# Mutations in a nanobody modelled against a Mucorales BTB domain

The surface covered by the nanobody combined a largely hydrophobic helical face, an exposed strand edge and a rim bearing arginines. It belonged to a potassium channel tetramerisation-type BTB domain-containing protein from Mucorales. All structures were predicted, and the binding outcomes were computed from them rather than measured.

Target sequence: MFETSQSTLGRDTNSLLATMFSGRHPISAESDGSYFIDRDPSHFRLVLNYLRDLRIPPTVLQDVKIRQELLQEAKYYRIDGLINILQ

Starting nanobody: QVQLVESGGGLVQAGGSLRLSCTASGRTDDIELMAWFRQAPGKEREFLATVFWSNARPYYMDSVKGRFTISRDKGKNTVYLQMDSLKPEDTAVYYCTALAVGRRILIYWGQGTQVTVSS

Predicted complex (target, then binder):
């Protein structure tokens, strides 16, 4: 089980939010103010679980396919703490 | 679709307090977190705080830590921002946001509520 420091979590959360809320998103559904992000929701949920639970389960780390796909999402959102864990 | 409506903004003296509310309506089942941002005149939009919907775990930016408290009431689909020890520098339009993750990753914004802190 990998855990992360509070300062790393703060930077990771800010990086996710900056990526998602900055207005540089590739796709938006504008008429009601909502935005659509064209990324895999299941991998994104793993990112959210990391941020919410402050850890990554060993089962995620031990599955080569899930780990590689999660690393790609962590890079997309520039979540350095998560990248360091998954590399 | 999710609609977000902010309330609680207004004029307050420096050192005072305000409590902002944001209520989500519509298809709220997939909301994973809600957050507050602000935008002061001539400045970029600034993230302030977020709360995870399932466990109420908050995160605060250093600029507001210790002065602002984010919380949520699941039964009312409402997120709050308690703002204490307000400074003129806190003057901005405050925006509520929601992140929903279902079949798609969706971000919703409210229309904003003005907070003005007089010296």
């Amino acid at each position: 089980m990998f855990e992360t420091s509070q300062s790393t979590l703060g930077r990771d959360t800010n990086s996710l939010l900056a990526t998602m809320f900055s207005g540089r998103h590739p796709i938006s559904a504008e008429s009601d103010g909502s935005y659509f992000i064209d990324r895999d929701p299941s991998h994104f949920r793993l990112v959210l679980n990391y941020l919410r639970d402050l850890r990554i389960p060993p089962t995620v780390l031990q599955d080569v396919k899930i780990r590689q796909e999660l690393l790609q999402e962590a890079k997309y959102y520039r979540i350095d703490g998560l990248i360091n864990i998954l590399q | 679709q999710v609609q977000l409506v902010e309330s609680g903004g207004g004029l307050v003296q420096a050192g005072g307090s305000l409590r902002l509310s944001c209520t989500a309506s519509g298809r709220t089942d997939d909301i994973e977190l809600m957050a507050w941002f602000r935008q002061a005149p001539g400045k970029e939009r600034e993230f302030l705080a977020t709360v995870f919907w399932s466990n109420a775990r908050p995160y605060y930016m250093d600029s507001v830590k210790g002065r602002f408290t984010i919380s949520r009431d699941k039964g009312k689909n409402t997120v709050y921002l308690q703002m204490d020890s307000l400074k003129p520098e806190d003057t901005a339009v405050y925006y509520c946001t929601a992140l929903a993750v279902g079949r798609r990753i969706l971000i919703y914004w409210g229309q904003g509520t003005q907070v003005t802190v007089s010296s």

Numbering ran sequentially along each chain, without an antibody scheme. Every mutation was in the binder, and each candidate was built on and compared with the best design so far.

## Y59S

Y59S left the ranking about the same and was not kept. In CDR2, tyrosine had rested on target G10, whereas serine touched T13. Binder R57 gained a hydrogen bond to the backbone of target L51, possibly offsetting the missing ring.

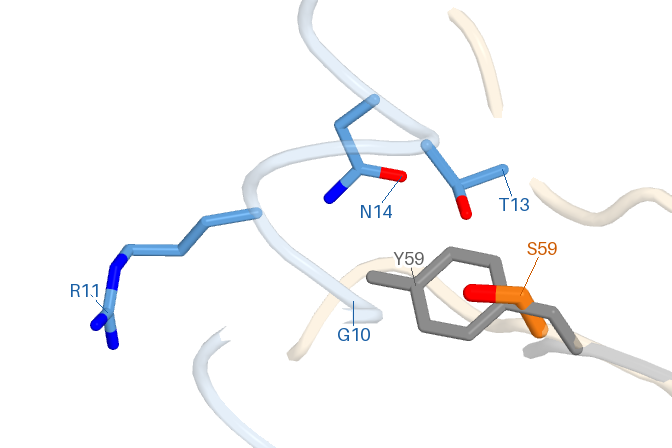
Y59S near target G10 and T13, with the old side chain gray, the new one orange and target residues blue. Here and below, any dashes link polar atoms that lie close in one sampled model; some don't hold up in repeat predictions, and the text doesn't count them.

## F52Y, L99Y and Y108G

F52Y, L99Y and Y108G gave a poorer predicted binder and were dropped. In CDR2, residues 52 and 55 stopped packing against target R52. In CDR3, tyrosine 99 exchanged target F44 and L48 for L17 and F21, while glycine 108 only grazed target S34.

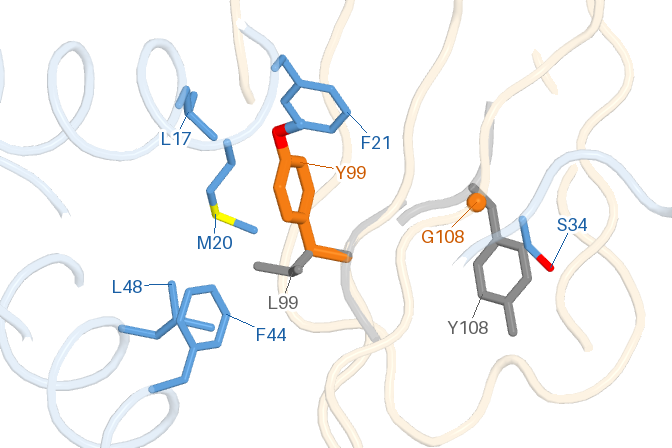
L99Y and Y108G with target M20, F21, S34 and F44.

## P58T and I107L

P58T and I107L were predicted to stabilize the complex, and both were carried forward. Unlike proline, which had no steady contact, threonine 58 hydrogen-bonded through its backbone to target Q6. Its CDR2 neighbours N55 and Y59 gained hydrogen bonds to the target backbone at R52 and L51. In CDR3, leucine 107 retained target F21 and backbone pairing with Y35 but left M20 and I37. Better seating of CDR2 was a plausible cause, though neither mutation was tested alone.

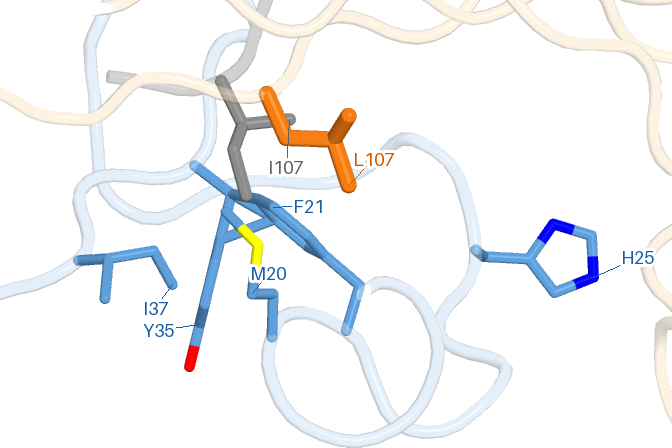
I107L with target M20, F21, Y35 and I37.

## S54Y, R103Y and I105V

With S54Y, R103Y and I105V, the candidate ranked far worse and was discarded. Neither tyrosine found firm contact. In CDR3, the shorter valine 105 kept its backbone bond to target I37 but no longer reached R39, and binder R57 lost its packing on target R52.

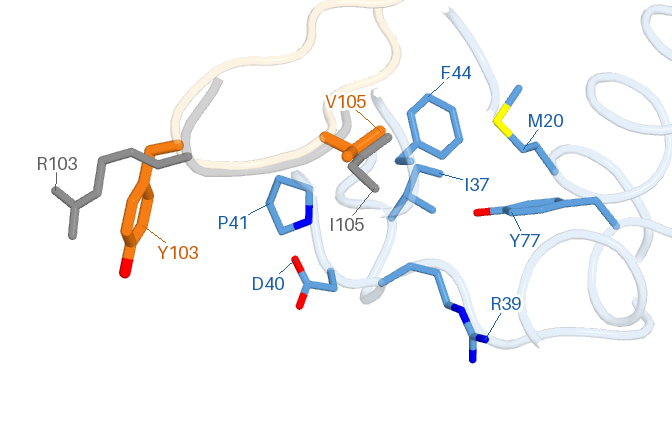
I105V and R103Y with target I37, R39, P41 and F44.

## E32S, F52V and Y59F

E32S, F52V and Y59F made binding less likely, by the model, and were set aside. Serine in CDR1 gave up the salt bridges to target R45 and R52. Valine 52 lost target L51, and phenylalanine 59 lacked the hydroxyl to hydrogen-bond with that residue's backbone. New packing on target L48 apparently did not compensate.

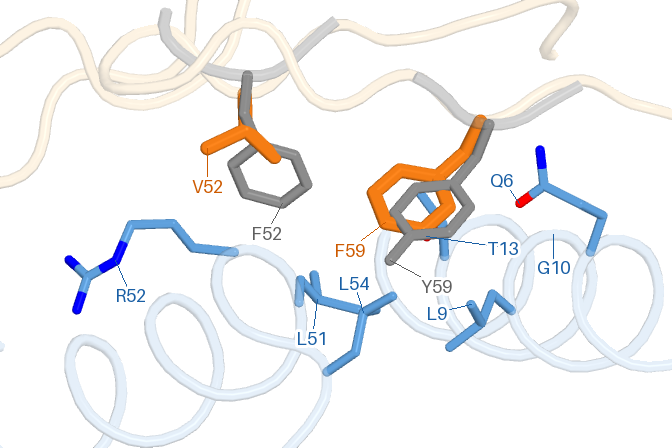
Y59F and F52V with target L9, L51, R52 and L54.

## F52N

F52N alone was predicted to destabilize the complex, so phenylalanine stayed. Its ring had lain against target L51 and R52, whereas the small, polar asparagine scarcely met R52. Binder N55 and R57 also lost contacts with target R52, suggesting that the ring supported the surrounding loop.

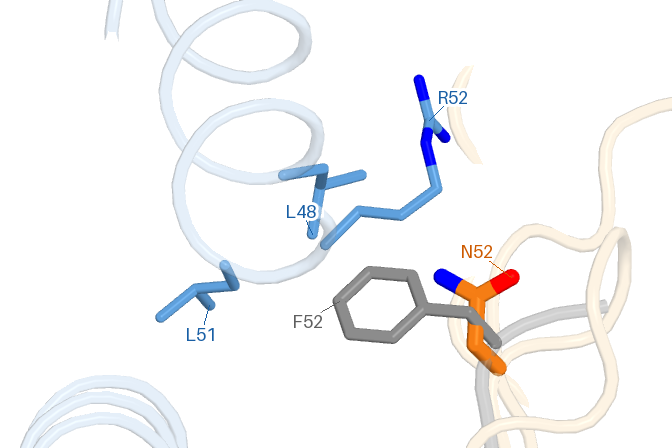
F52N with target L48, L51 and R52.

## R104I, I105L and L107A

R104I, I105L and L107A made no clear difference to the ranking and were not retained. Isoleucine 104 still packed on target F36 but could not form arginine's salt bridge to E30. Leucine 105 reproduced isoleucine's contacts, and alanine 107 kept target F21 and the backbone bond to Y35. Preserved strand pairing may have explained the tolerance.

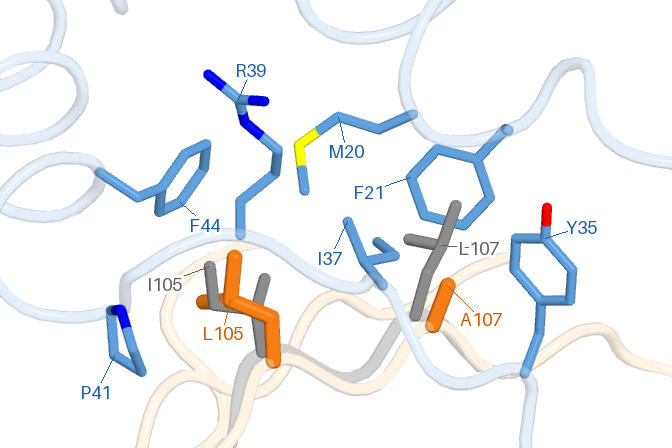
I105L and L107A with target F21, Y35, I37 and F44.

## I31L, G102E and L106E

I31L, G102E and L106E produced a better predicted binder, which became the best design so far. Residue 31 in CDR1 had no steady contact before or after. In CDR3, residue 102 went from brushing the target to hydrogen-bonding with its R45 through the binder backbone, while residue 106 largely withdrew from target F36. Added negative charge may have suited the arginine-bearing surface, although neither glutamate formed a steady salt bridge.

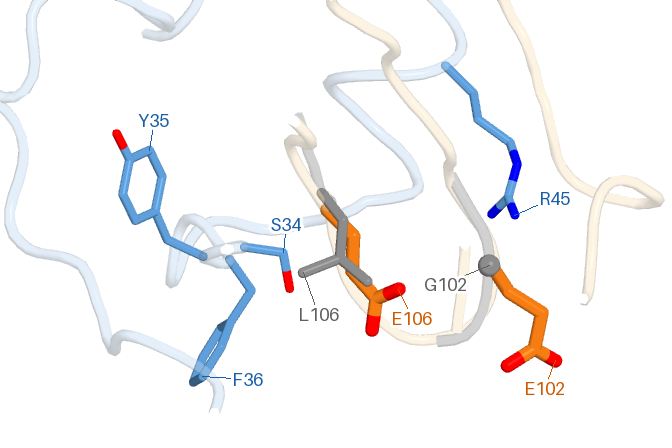
L106E and G102E with target Y35, F36 and R45.

## T97L, R104V and E106D

T97L, R104V and E106D ranked worse and were not adopted. At the base of CDR3, leucine 97 lost threonine's contact with target F21. Valine 104 gave up target E30 and F36, while aspartate 106 remained as peripheral as glutamate. Binder L33 and T50 also left target L17.

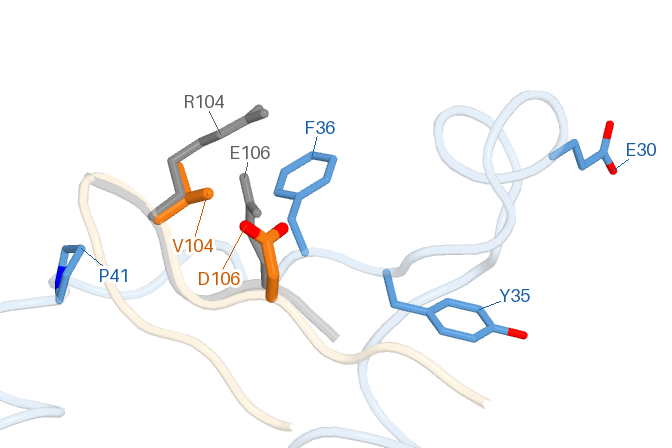
R104V and E106D with target E30, Y35, F36 and P41.

## L99V

L99V made the nanobody more likely to bind, by the model, and was carried forward. The shorter, branched side chain kept target M20 and F44 and traded L48 for F21. It probably fitted this hydrophobic patch more comfortably, even though binder V101 lost its backbone hydrogen bond to target R45.

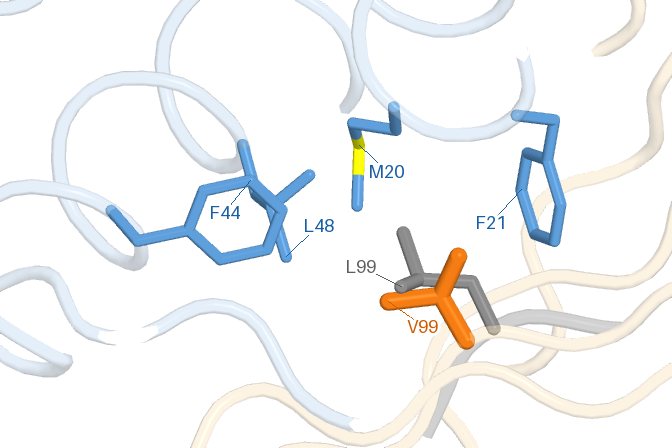
L99V with target M20, F21, F44 and L48.

## T97Y

T97Y gave a far poorer predicted binder and was rejected. Threonine had packed on target F21, but tyrosine only skimmed L17 and M20. Binder F37, V99 and L107 lost target F21 too, as though the bulky ring had pried the cluster apart.

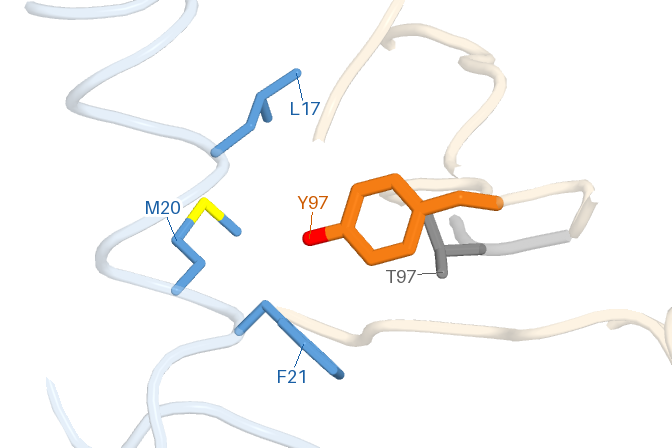
T97Y with target L17, M20 and F21.

## T97E, I105L and Y108D

T97E, I105L and Y108D ranked far worse and were abandoned. The model could not place this nanobody reliably, so new contacts were unknown. Since I105L had been tolerated in another combination, suspicion fell on the acids replacing residues that had touched target F21 and S34.

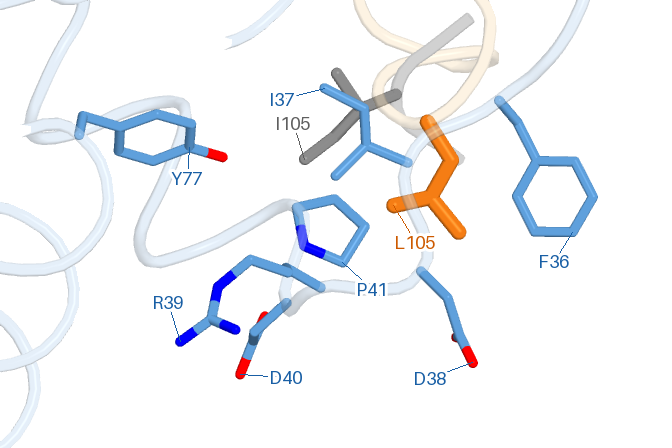
I105L near target I37, R39 and P41, with the variant superimposed on the earlier design's pose.

## R57W, V101Q and I105W

R57W, V101Q and I105W were predicted to destabilize the complex greatly and were dropped. Tryptophan 57 lost arginine's hydrogen bond to the backbone of target R52. In CDR3, glutamine 101 replaced packing on target F44 and R45 with a hydrogen bond to R45. Tryptophan 105 left target R39 and reached R45 and L48, so broader contact did not rescue the candidate.

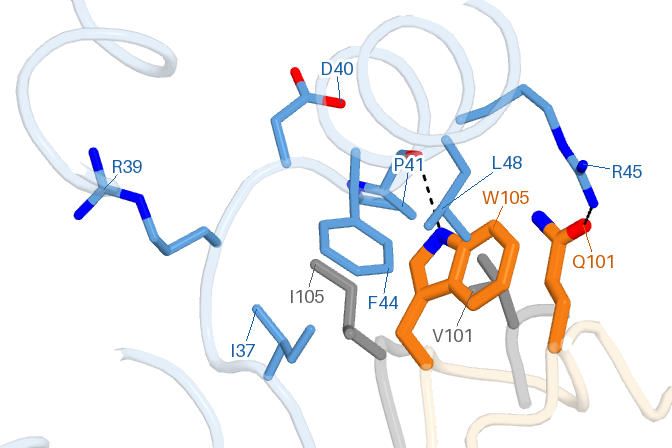
I105W and V101Q with target P41, F44, R45 and L48.

## I105E

I105E by itself ranked worse, and isoleucine was retained. Glutamate kept the backbone bond to target I37 but lost R39, forming no salt bridge with it. Placing a charge against target I37, P41 and F44 probably cost more than binder E32 recovered by pairing with target R45.

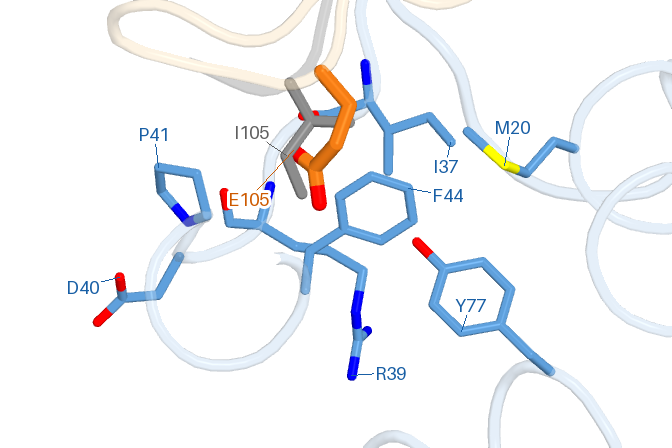
I105E with target I37, R39, P41 and F44.

## S54L and I105F

S54L and I105F yielded a poorer predicted binder and were not kept. Leucine 54 packed on target R52, which serine had only brushed. Phenylalanine 105 shifted from target R39 toward R45 and L48, while binder V99 and V101 lost target F44, suggesting that the ring crowded its neighbours.

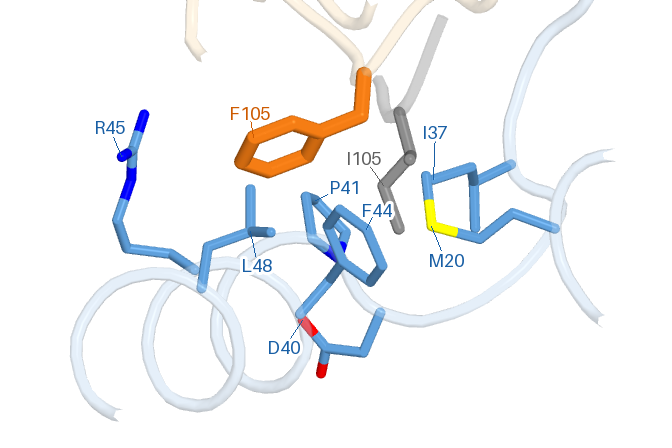
I105F with target I37, F44, R45 and L48.

## E32Y, R104N and L107I

After E32Y, R104N and L107I, binding was far less likely, by the model, and the candidate was discarded. Tyrosine 32 hydrogen-bonded to target R45 but forfeited the salt bridge to R52. Asparagine 104 kept target F36, while isoleucine 107 lost packing on Y35 yet kept its backbone bond. Binder L33 and T50 also came off target L17, and binder T97 off F21.

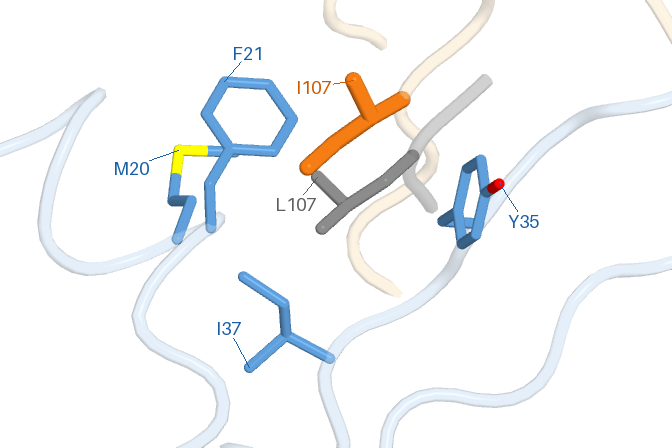
L107I with target M20, F21, Y35 and I37.

## F52Y, Y59S and I105Y

F52Y, Y59S and I105Y ranked far worse and were set aside. Residues 52 and 59 both lost target L51, including a backbone hydrogen bond that Y59 had lacked when serine was first tolerated. Tyrosine 105 hydrogen-bonded to target R45, but, as with phenylalanine, binder V99 and V101 lost target F44.

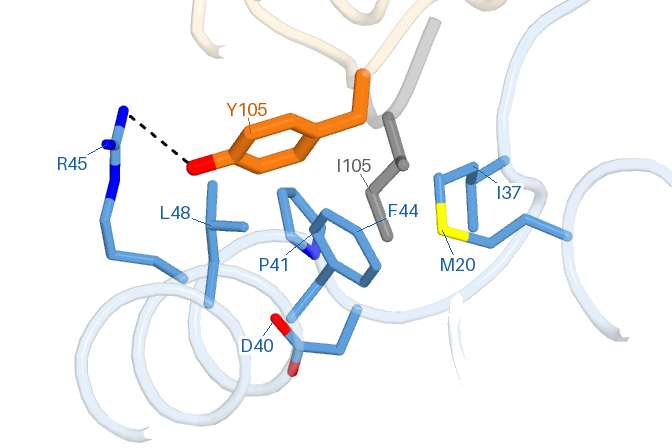
I105Y with target I37, P41, F44 and R45.

## S54T, R57W and Y108T

S54T, R57W and Y108T gave a far poorer predicted binder and were rejected. Threonine 54 made no steady contact, and tryptophan 57 moved from target R52 and L54 to L9. Binder residues 55 and 57 both lost their hydrogen bonds to the backbone of target R52, probably outweighing a new one between threonine 108 and target S34.

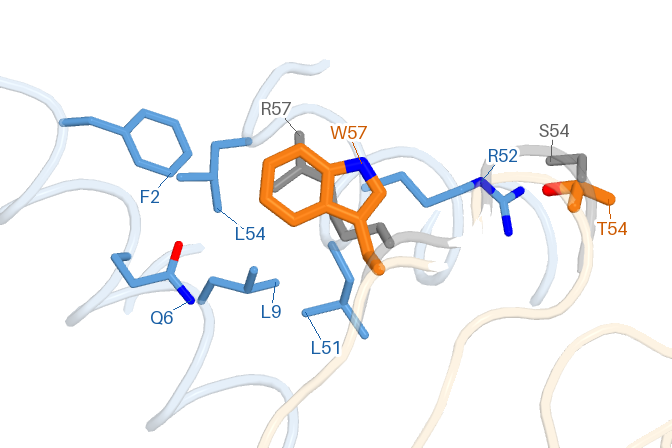
R57W and S54T with target L9, R52 and L54.

## The final design and the target's preferences

The best design overall carried I31L, P58T, L99V, G102E, L106E and I107L. It ranked far better than the start, with a confidently predicted interface.

Final nanobody: QVQLVESGGGLVQAGGSLRLSCTASGRTDDLELMAWFRQAPGKEREFLATVFWSNARTYYMDSVKGRFTISRDKGKNTVYLQMDSLKPEDTAVYYCTAVAVERRIELYWGQGTQVTVSS

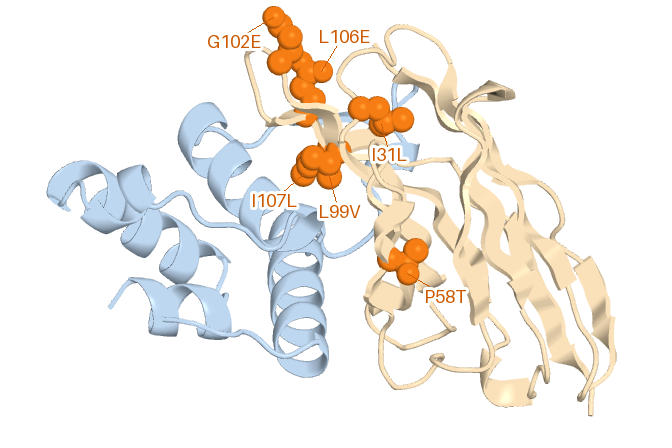
The final complex, with the target pale blue, the binder pale orange and side chains that differ from the start as orange spheres.

The predictions favored compact, uncharged side chains against target M20, F21 and F44, namely binder T97, V99 and V101, with framework F37 and W109 also covering target F21. Binder residues 105 and 107 paired backbones with target I37 and Y35. Position 105 suited isoleucine, or perhaps leucine, while 107 appeared to tolerate a smaller side chain.

Around target L51 and R52, the model preferred phenylalanine at binder position 52, hydrogen-bond donors at 55, 57 and 59, and glutamate at 32. Glutamates at binder 102 and 106 were accepted, though never assessed singly.

The clearest mutations to avoid, each tested alone, were a bulky ring at binder 97, an acid at 105 and a small polar residue at 52. Aromatics at 105 and tryptophan at 57 also ranked poorly, but only in combination with other mutations.